# Fitting an antibody Fv to a HicB-like antitoxin

The site on this HicB-like antitoxin domain from Enterobacterales poses a mixed chemical problem. Its strands expose aromatic rings, while a neighboring helix interleaves carboxylates with hydrophobic side chains. A binder has to cover the greasy surface without leaving nearby charges stranded.

Target: MRYPVFVFMTKSGTYDGYFVDAIGCFFAGDTFDEALRDAELSFKQYMEVLAEDGGHTPAPSDEAACIDDPRLAQDNGVLAFVEIVHQA

Starting Fv: VH: EVQLVQSGGGLVQPGRSLRLSCTASGFDFSDFQMSWVRQAPGKGLEWVGFINPKRRSSTTEYAASVKGRFTISRDDSKSIAYLQMNSLKTEDTAVYYCTRAYVPLRYWGQGTLVTVSS VL: DVVMTQSPLSLPVTPGEPASISCRSSQSDLYFDALISRDWYLQKPGQSPQLLIYLMSKRASGVPDRFSGSGSGTDFTLKISRVEAEDVGVYYCMQGLPFSPVTFGPGTKVDIK

Modelled complex:
């Protein structure tokens, strides 16, 4: 499933980001591509933590819901997508 | 079952050193930040420091009160986090807890008493 | 430097009655304020702390539904709809981001009157 993420360049030139649909799921990287790889790992860990409470993986928002999100414009961010493979 | 089992601790004189261990099981240890939190007798919880997971280069951060004296390390092959405490002071007297730290501090060790007394 | 305050610091309660504990963070509304974890922990006498609430309002597994968390910005609240004798202990609020230092409040001691 494809999950939308907002990615922002920091003042030091690194990248921070978060998942639109996973509150508290952060990621970071020295480059944009490293940040997206970190995002996949961070989401898997986030899901493991939620599963400990009997929680379920949130459904992804579609691109149309994200384009107009004020958080994207406010932080001069980039909308990207991360492919997550769910296991039974 | 997730478990954090602590060892080490005891009574030491000021200026001496002590190493605490926290052995983890039931989760992929290398993916998680581990934190140390202490509680002086009759006092509240005080964060001591953390060590980041391997994907964040296992970097560390420390509270100002222990920085330069305490060192946190990890052995991912053995699933153990360590707290090396050097130049101990009487104000370091506390129960020390290790925790698995990703968003919530869900799992806590049983606590290890360190008493620093002259 | 983040400073956390709690109110009240001591809370005598009567079983069956509601209780409320407030927490305030000195950290301003920065980038990802909605993503900052705001947690509540209970330390019962003689025990390690245990997680009650995380991410402002999510109840940890095994925590009774009489416990609830809410808040906005730098202010958040733990409520117990009907206090029970087993709820005695010290309640700590906590704030943190993943991979960043965490800060605890000073604690609220809840005792039976």
């Amino acid at each position: 499933m494809r999950y939308p993420v907002f990615v922002f360049m920091t003042k030091s030139g690194t990248y921070d980001g978060y998942f639109v649909d996973a509150i508290g799921c952060f990621f970071a990287g020295d480059t944009f591509d490293e940040a997206l790889r970190d995002a996949e790992l961070s989401f898997k860990q986030y899901m493991e933590v939620l599963a400990e409470d009997g929680g379920h993986t949130p459904a992804p928002s579609d691109e149309a819901a994200c384009i107009d999100d004020p958080r994207l414009a406010q932080d001069n961010g980039v909308l990207a997508f991360v492919e997550i493979v769910h296991q039974a | 079952e997730v478990q954090l089992v602590q060892s080490g601790g005891g009574l030491v004189q000021p200026g001496r050193s002590l190493r605490l261990s926290c052995t983890a099981s039931g989760f992929d240890f290398s993916d998680f930040q581990m934190s140390w939190v202490r509680q002086a007798p009759g006092k509240g919880l005080e964060w001591v420091g953390f060590i980041n997971p391997k994907r964040r280069s296992s970097t560390t951060e420390y509270a100002a009160s222990v920085k330069g004296r305490f060192t946190i390390s990890r052995d991912d092959s053995k699933s153990i986090a360590y707290l090396q405490m050097n130049s101990l002071k009487t104000e370091d007297t506390a129960v020390y807890y290790c925790t698995r730290a990703y968003v919530p501090l869900r799992y806590w060790g049983q606590g290890t008493l360190v008493t620093v007394s002259s | 430097d983040v400073v956390m305050t709690q109110s009240p610091l001591s809370l005598p309660v009567t079983p069956g009655e509601p209780a409320s504990i407030s927490c305030r963070s000195s950290q301003s509304d920065l980038y990802f304020d909605a993503l900052i974890s705001r947690d509540w922990y209970l330390q019962k006498p003689g025990q390690s702390p245990q997680l009650l609430i995380y991410l402002m309002s999510k109840r940890a597994s095994g925590v009774p539904d009489r416990f609830s968390g809410s808040g906005s910005g730098t202010d958040f609240t733990l409520k117990i709809s009907r206090v029970e004798a087993e709820d005695v202990g010290v309640y700590y609020c906590m704030q943190g981001l993943p991979f960043s230092p965490v800060t605890f409040g000073p604690g609220t001691k809840v005792d039976i009157k």

All structures and outcomes here are computed, from models assessed at the interface, and none is measured. Numbering runs sequentially along each chain, not by an antibody scheme. Binder residues are marked VH or VL, and unmarked residues belong to the target.

## 1. VL F32L

VL F32L leaves predicted binding unchanged, and the starting design remains the running best. The CDR-L1 phenylalanine lies against the strand aromatics F8 and Y18, whereas leucine only grazes D75. That ring contact appears dispensable.

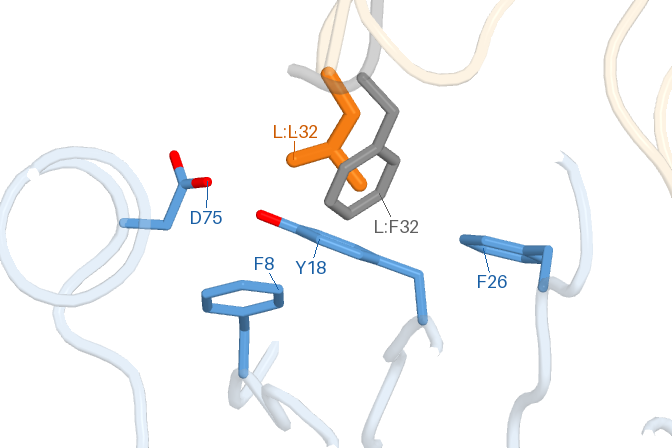
VL F32L near F8, Y18, F26 and D75, with the old side chain gray, the new one orange and target residues blue. In every panel, a dashed line is a polar contact in that particular model; a bond that most other predictions lack is treated as absent in the text.

## 2. VL Y54F, A60S and S61T

VL Y54F, A60S and S61T are predicted to be tolerated, but are not kept. Without its hydroxyl, framework residue VL F54 loses the hydrogen bond to D53. In CDR-L2, VL S60 makes no lasting contact, while VL T61 still hydrogen-bonds to D53, perhaps satisfying it well enough.

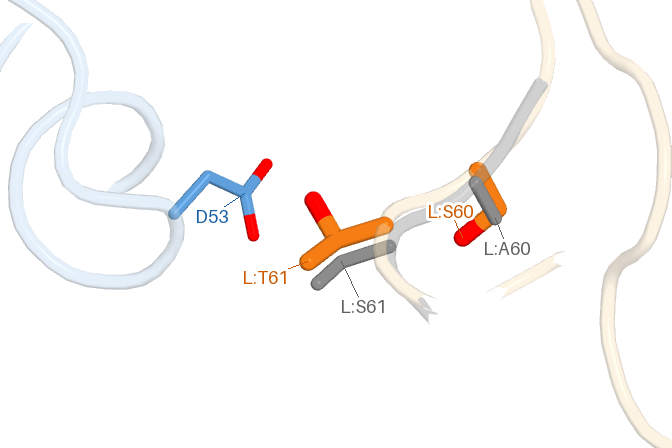
VL S61T and A60S near D53, with the old binder superposed on the new pose.

## 3. VH R55W and R56S, VL L55I

The variant combining VH R55W, VH R56S and VL L55I ranks lower and is dropped. Both CDR-H2 arginines originally form salt bridges with D38, and VH R55 also hydrogen-bonds to S42 and Q45. VL L55 merely brushes I23 and G24. The variant cannot be placed reliably, so blaming the lost charges is an inference.

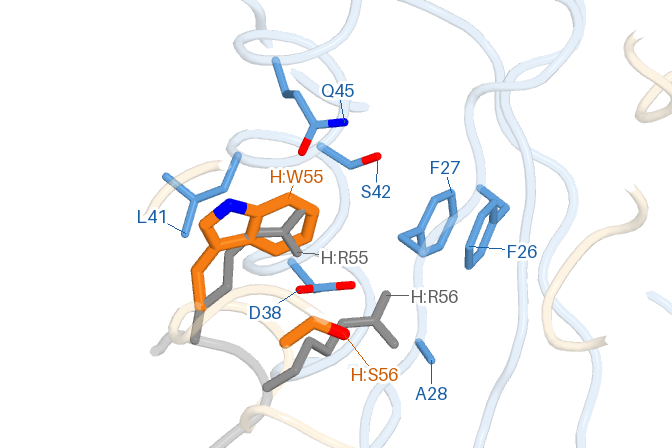
VH R55W and R56S with F26, F27, A28, D38, L41, S42 and Q45.

## 4. VL L55D

With VL L55D, predicted affinity holds steady and the running best stands. Aspartate grazes I23 much as leucine does, so this position probably lies too far out for a charge to cost much.

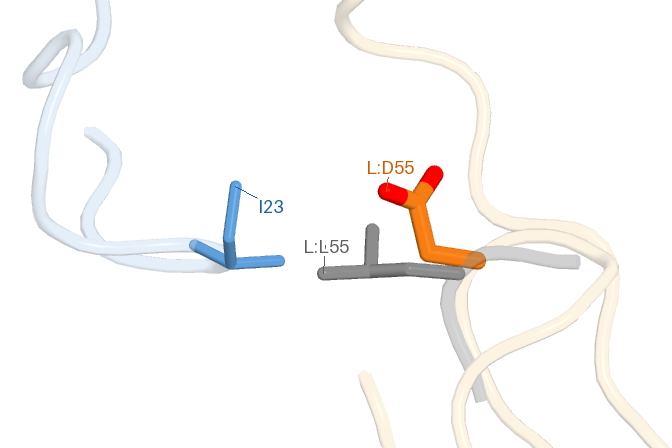
VL L55D beside I23, with the old binder superposed on the new pose.

## 5. VH Y102I, VL L97I

VH Y102I with VL L97I ranks level and is set aside. The CDR-H3 tyrosine rests on Q45 and V49, while isoleucine only just reaches Q45. Neither residue at VL 97 engages the target consistently. The contacts do not explain why the ring is so little missed.

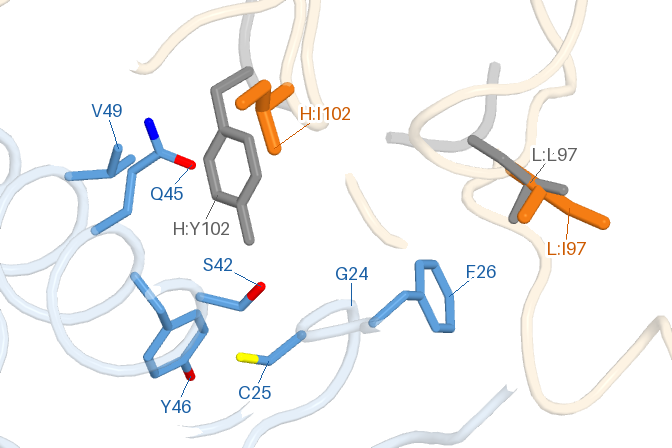
VH Y102I and VL L97I with G24, C25, F26, S42, Q45, Y46 and V49.

## 6. VH D31N

VH D31N is computed to be neutral and is not retained. This CDR-H1 residue hydrogen-bonds to Q45 through its backbone, which asparagine does equally well.

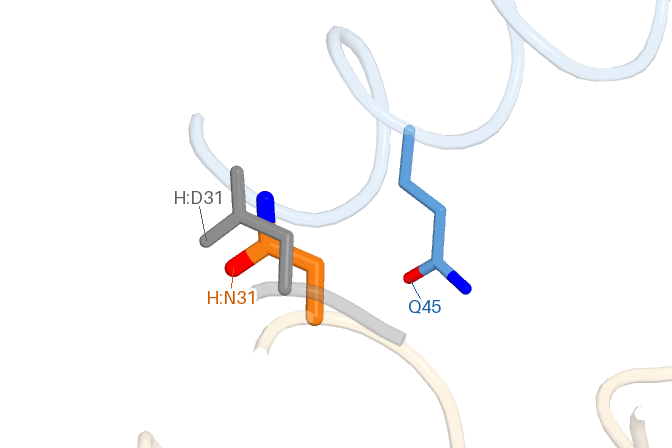
VH D31N beside Q45.

## 7. VH D31L, VL Y54H and P98H

Predicted binding is unchanged by VH D31L, VL Y54H and VL P98H, and none is adopted. VH L31 trades the backbone hydrogen bond for contact with K44 and Q45. VL H54 lets go of D53, and VL H98 in CDR-L3 meets F26 as proline does. Small gains and losses may cancel.

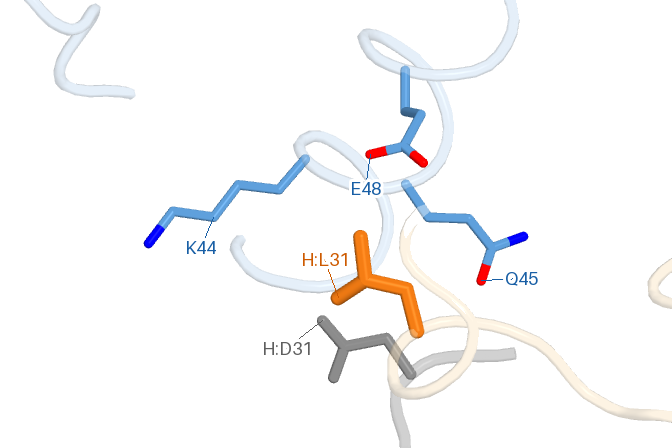
VH D31L with K44, Q45 and E48.

## 8. VL L35V

Predicted affinity increases with VL L35V, which becomes the running best. Valine keeps leucine's contacts with Y18 and F26, but the surrounding CDR-L1 contacts change. VL L30 reaches R71, VL Y31 and VL A34 settle against Y18, and VL F32 leaves F8 and Y18. The shorter side chain probably lets the loop sit more snugly on the strands.

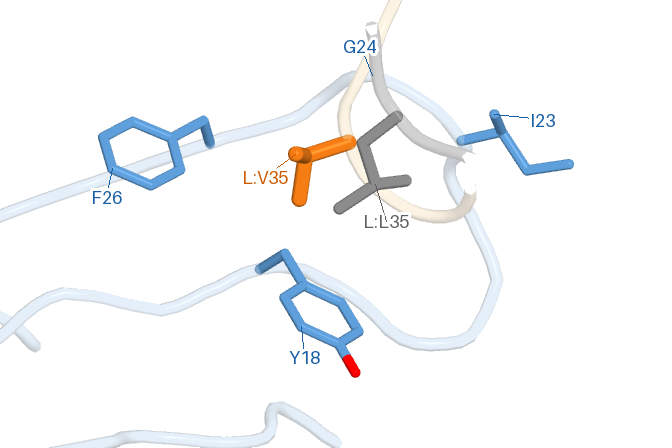
VL L35V with Y18, I23, G24 and F26.

## 9. VH P104L and Y107F, VL L97M

Together, VH P104L, VH Y107F and VL L97M are computed to be favorable, and all join the running best. VL M97 reaches F26, giving the ring a flexible, nonpolar partner. In CDR-H3, VH L104 keeps proline's contact with V49, and VH F107 still only skims E52. Nearby, VH F32 gains V49 and VH V103 gains Y46. Fuller hydrophobic coverage is a plausible cause, though no single mutation can take the credit.

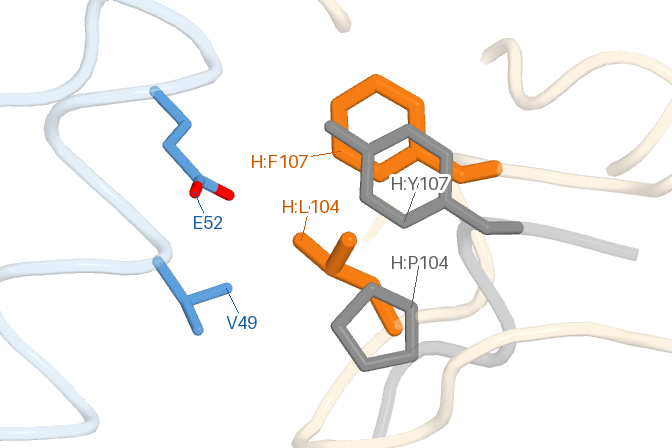
VH P104L and Y107F near V49 and E52.

## 10. VH R56P, R100K and Y102M

VH R56P, R100K and Y102M are predicted to be severely damaging and are discarded. In the running best, VH R56 pairs with D38, VH R100 pairs with E52, and VH Y102 lies along the helix, hydrogen-bonded to the S42 backbone. No trustworthy pose emerges for the variant. Proline may distort CDR-H2, or lysine may fail to reproduce arginine's geometry.

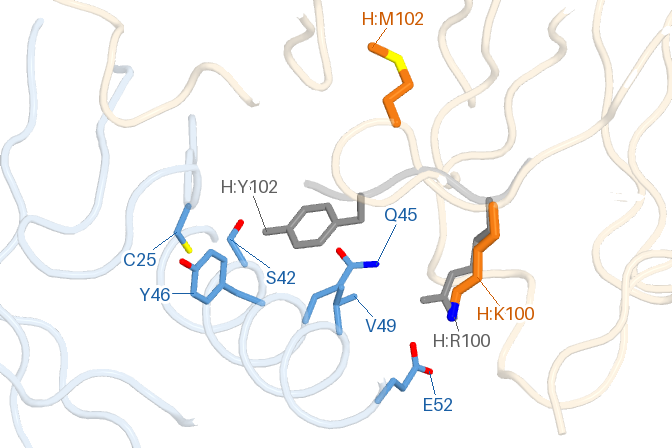
VH Y102M and R100K with C25, S42, Q45, Y46, V49 and E52, the variant superposed on the earlier design's pose.

## 11. VH D31K and Y102F

The VH D31K and Y102F variant ranks alongside the running best without replacing it. Lysine keeps the backbone bond to Q45 and adds a salt bridge to E48. Phenylalanine still covers Q45, Y46 and V49 but cannot hydrogen-bond to S42. These changes may offset each other, or both may be minor.

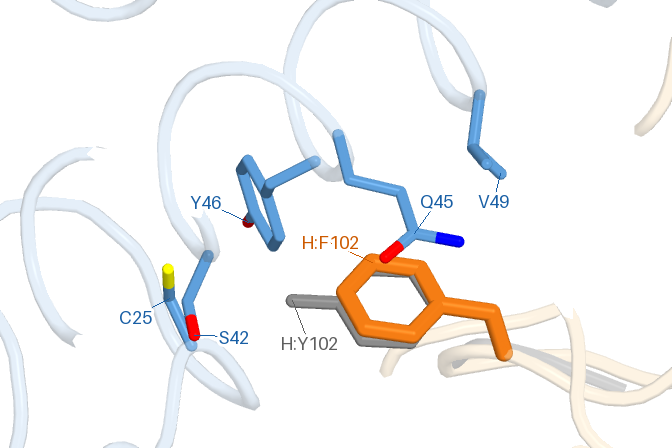
VH Y102F with C25, S42, Q45, Y46 and V49.

## 12. VH R56K, VL Y31H

VH R56K and VL Y31H are predicted to be tolerated, leaving the running best as it is. Lysine preserves the D38 salt bridge, suggesting that positive charge suffices here. Histidine keeps tyrosine's contacts with F8 and Y18, exchanges F26 for R71, and hydrogen-bonds to Y18.

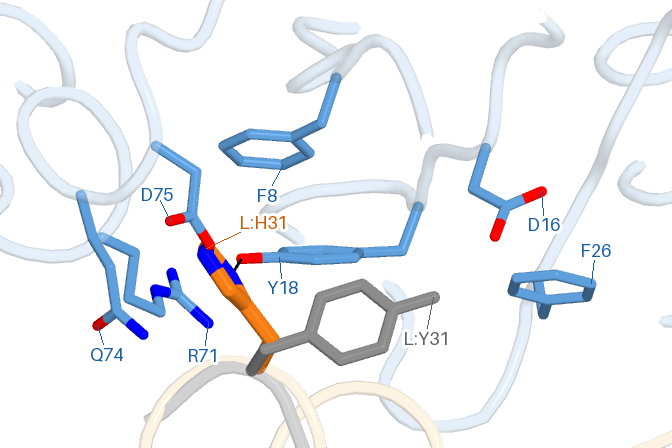
VL Y31H with F8, D16, Y18, F26, R71, Q74 and D75.

## 13. VH Y102S, VL A60S

Predicted affinity stays about the same with VH Y102S and VL A60S, so neither is kept. Serine at VH 102 retains only V49, while VL S60 gains a hydrogen bond to D53. Despite its broad footprint, the tyrosine again seems replaceable.

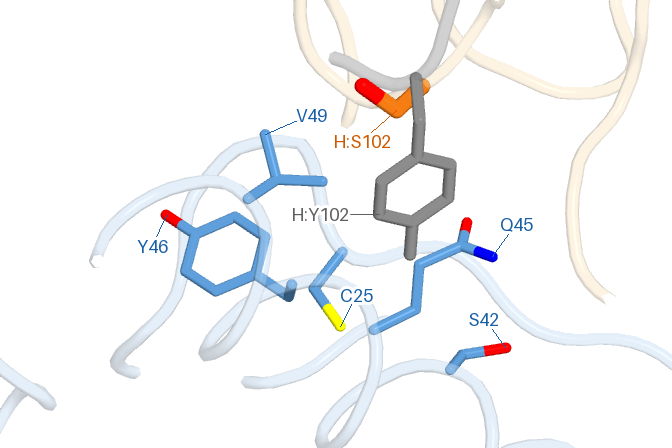
VH Y102S with C25, S42, Q45, Y46 and V49.

## 14. VH R100L, VL Y31H and Y54L

Predicted binding is sharply reduced by VH R100L, VL Y31H and VL Y54L, which are rejected. The pose shifts: VH L100 cannot pair with E52, VL L54 loses L50 and D53, and VL H31 leaves the aromatics to graze D75. Since VL Y31H and other changes at VL 54 are tolerated in earlier variants, the missing arginine is the leading suspect.

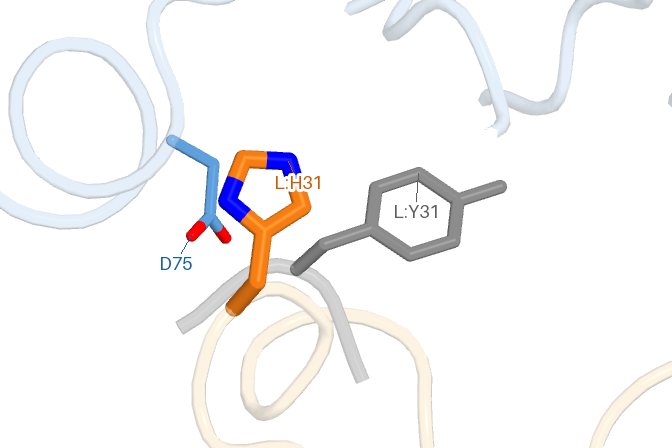
VL Y31H near D75, with the old binder superposed on the new pose.

## 15. VL A34V and A60Y

VL A34V with A60Y is computed to be unfavorable and is not carried forward. Valine keeps Y18 and the backbone hydrogen bond to G24 and adds R71, while tyrosine presses against D53. However, VH R106 loses its salt bridge to D53, and VL L30 loses R71. The bulkier residues may be displacing better partners.

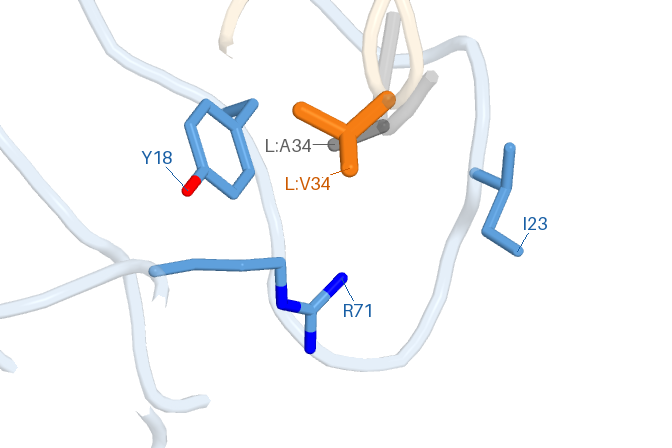
VL A34V with Y18, I23 and R71.

## 16. VH R55P, VL Y31R

Predicted affinity decreases steeply with VH R55P and VL Y31R, and the running best stays. Proline still touches L41 but forfeits the polar bonds to D38, S42 and Q45. VL R31 gains salt bridges to D16 and D75 while leaving Y18 and F26. The new ion pairs apparently cannot repay those losses, and either mutation could be responsible.

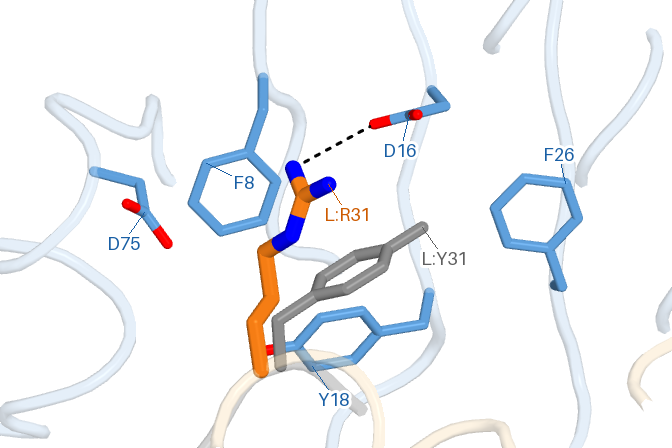
VL Y31R with F8, D16, Y18, F26 and D75.

## 17. VH V103F, VL A34G

VH V103F with VL A34G is predicted to be advantageous and becomes the running best. Phenylalanine extends valine's contact with Y46 to V49, and VH F107 now rests against E52. Glycine gives up Y18 but keeps the backbone bond to G24. Better coverage of the helix or a less crowded CDR-L1 could account for the gain.

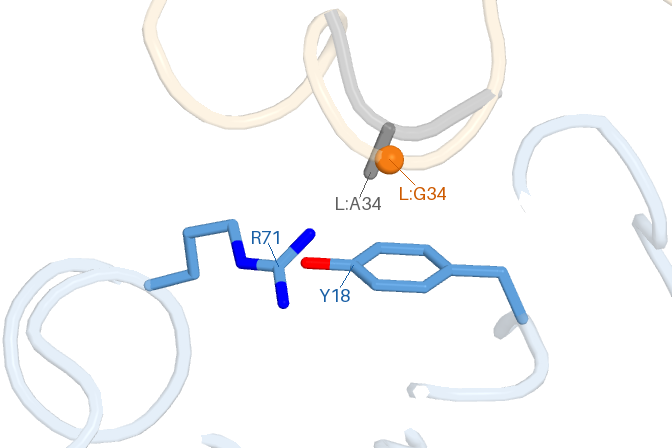
VL A34G near Y18 and R71.

## The resulting design

The best design overall carries VH V103F, P104L and Y107F with VL A34G, L35V and L97M. It ranks far higher than the start, and its interface is modelled with confidence.

Final Fv: VH: EVQLVQSGGGLVQPGRSLRLSCTASGFDFSDFQMSWVRQAPGKGLEWVGFINPKRRSSTTEYAASVKGRFTISRDDSKSIAYLQMNSLKTEDTAVYYCTRAYFLLRFWGQGTLVTVSS VL: DVVMTQSPLSLPVTPGEPASISCRSSQSDLYFDGVISRDWYLQKPGQSPQLLIYLMSKRASGVPDRFSGSGSGTDFTLKISRVEAEDVGVYYCMQGMPFSPVTFGPGTKVDIK

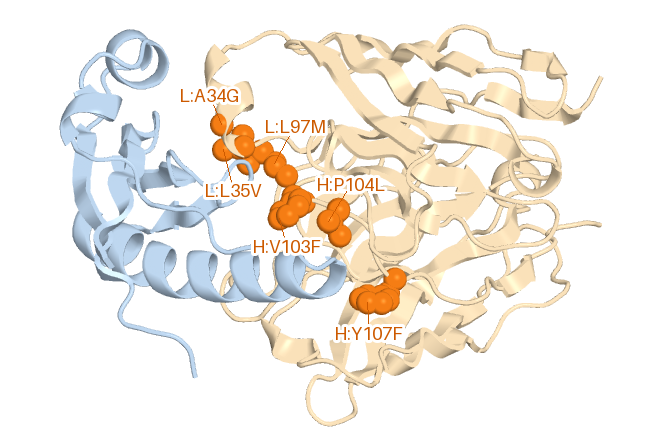
The final complex, with the target pale blue, the binder pale orange and side chains that differ from the start as orange spheres.

## What this target wants

The predictions favor positive charge facing the helix's carboxylates: arginine at VH 55 and arginine or lysine at VH 56 for D38, arginine at VH 100 for E52, and arginine at VH 106 for D53. Every variant replacing VH R55 or VH R100 ranks lower, though always alongside other mutations.

Between those charges, the models favor hydrophobic side chains at VH 103 and VH 104 over Y46 and V49. On the strands, they favor valine at VL 35, a ring at VL 31 against F8 and Y18, and methionine at VL 97 against F26. A small residue suits VL 34, whose backbone binds G24. VH 31, VH 102, VL 32 and VL 55 are more forgiving.

The computed results argue against stripping the positive charges, putting proline at VH 55 or VH 56, or adding bulk at VL 34 and VL 60 together.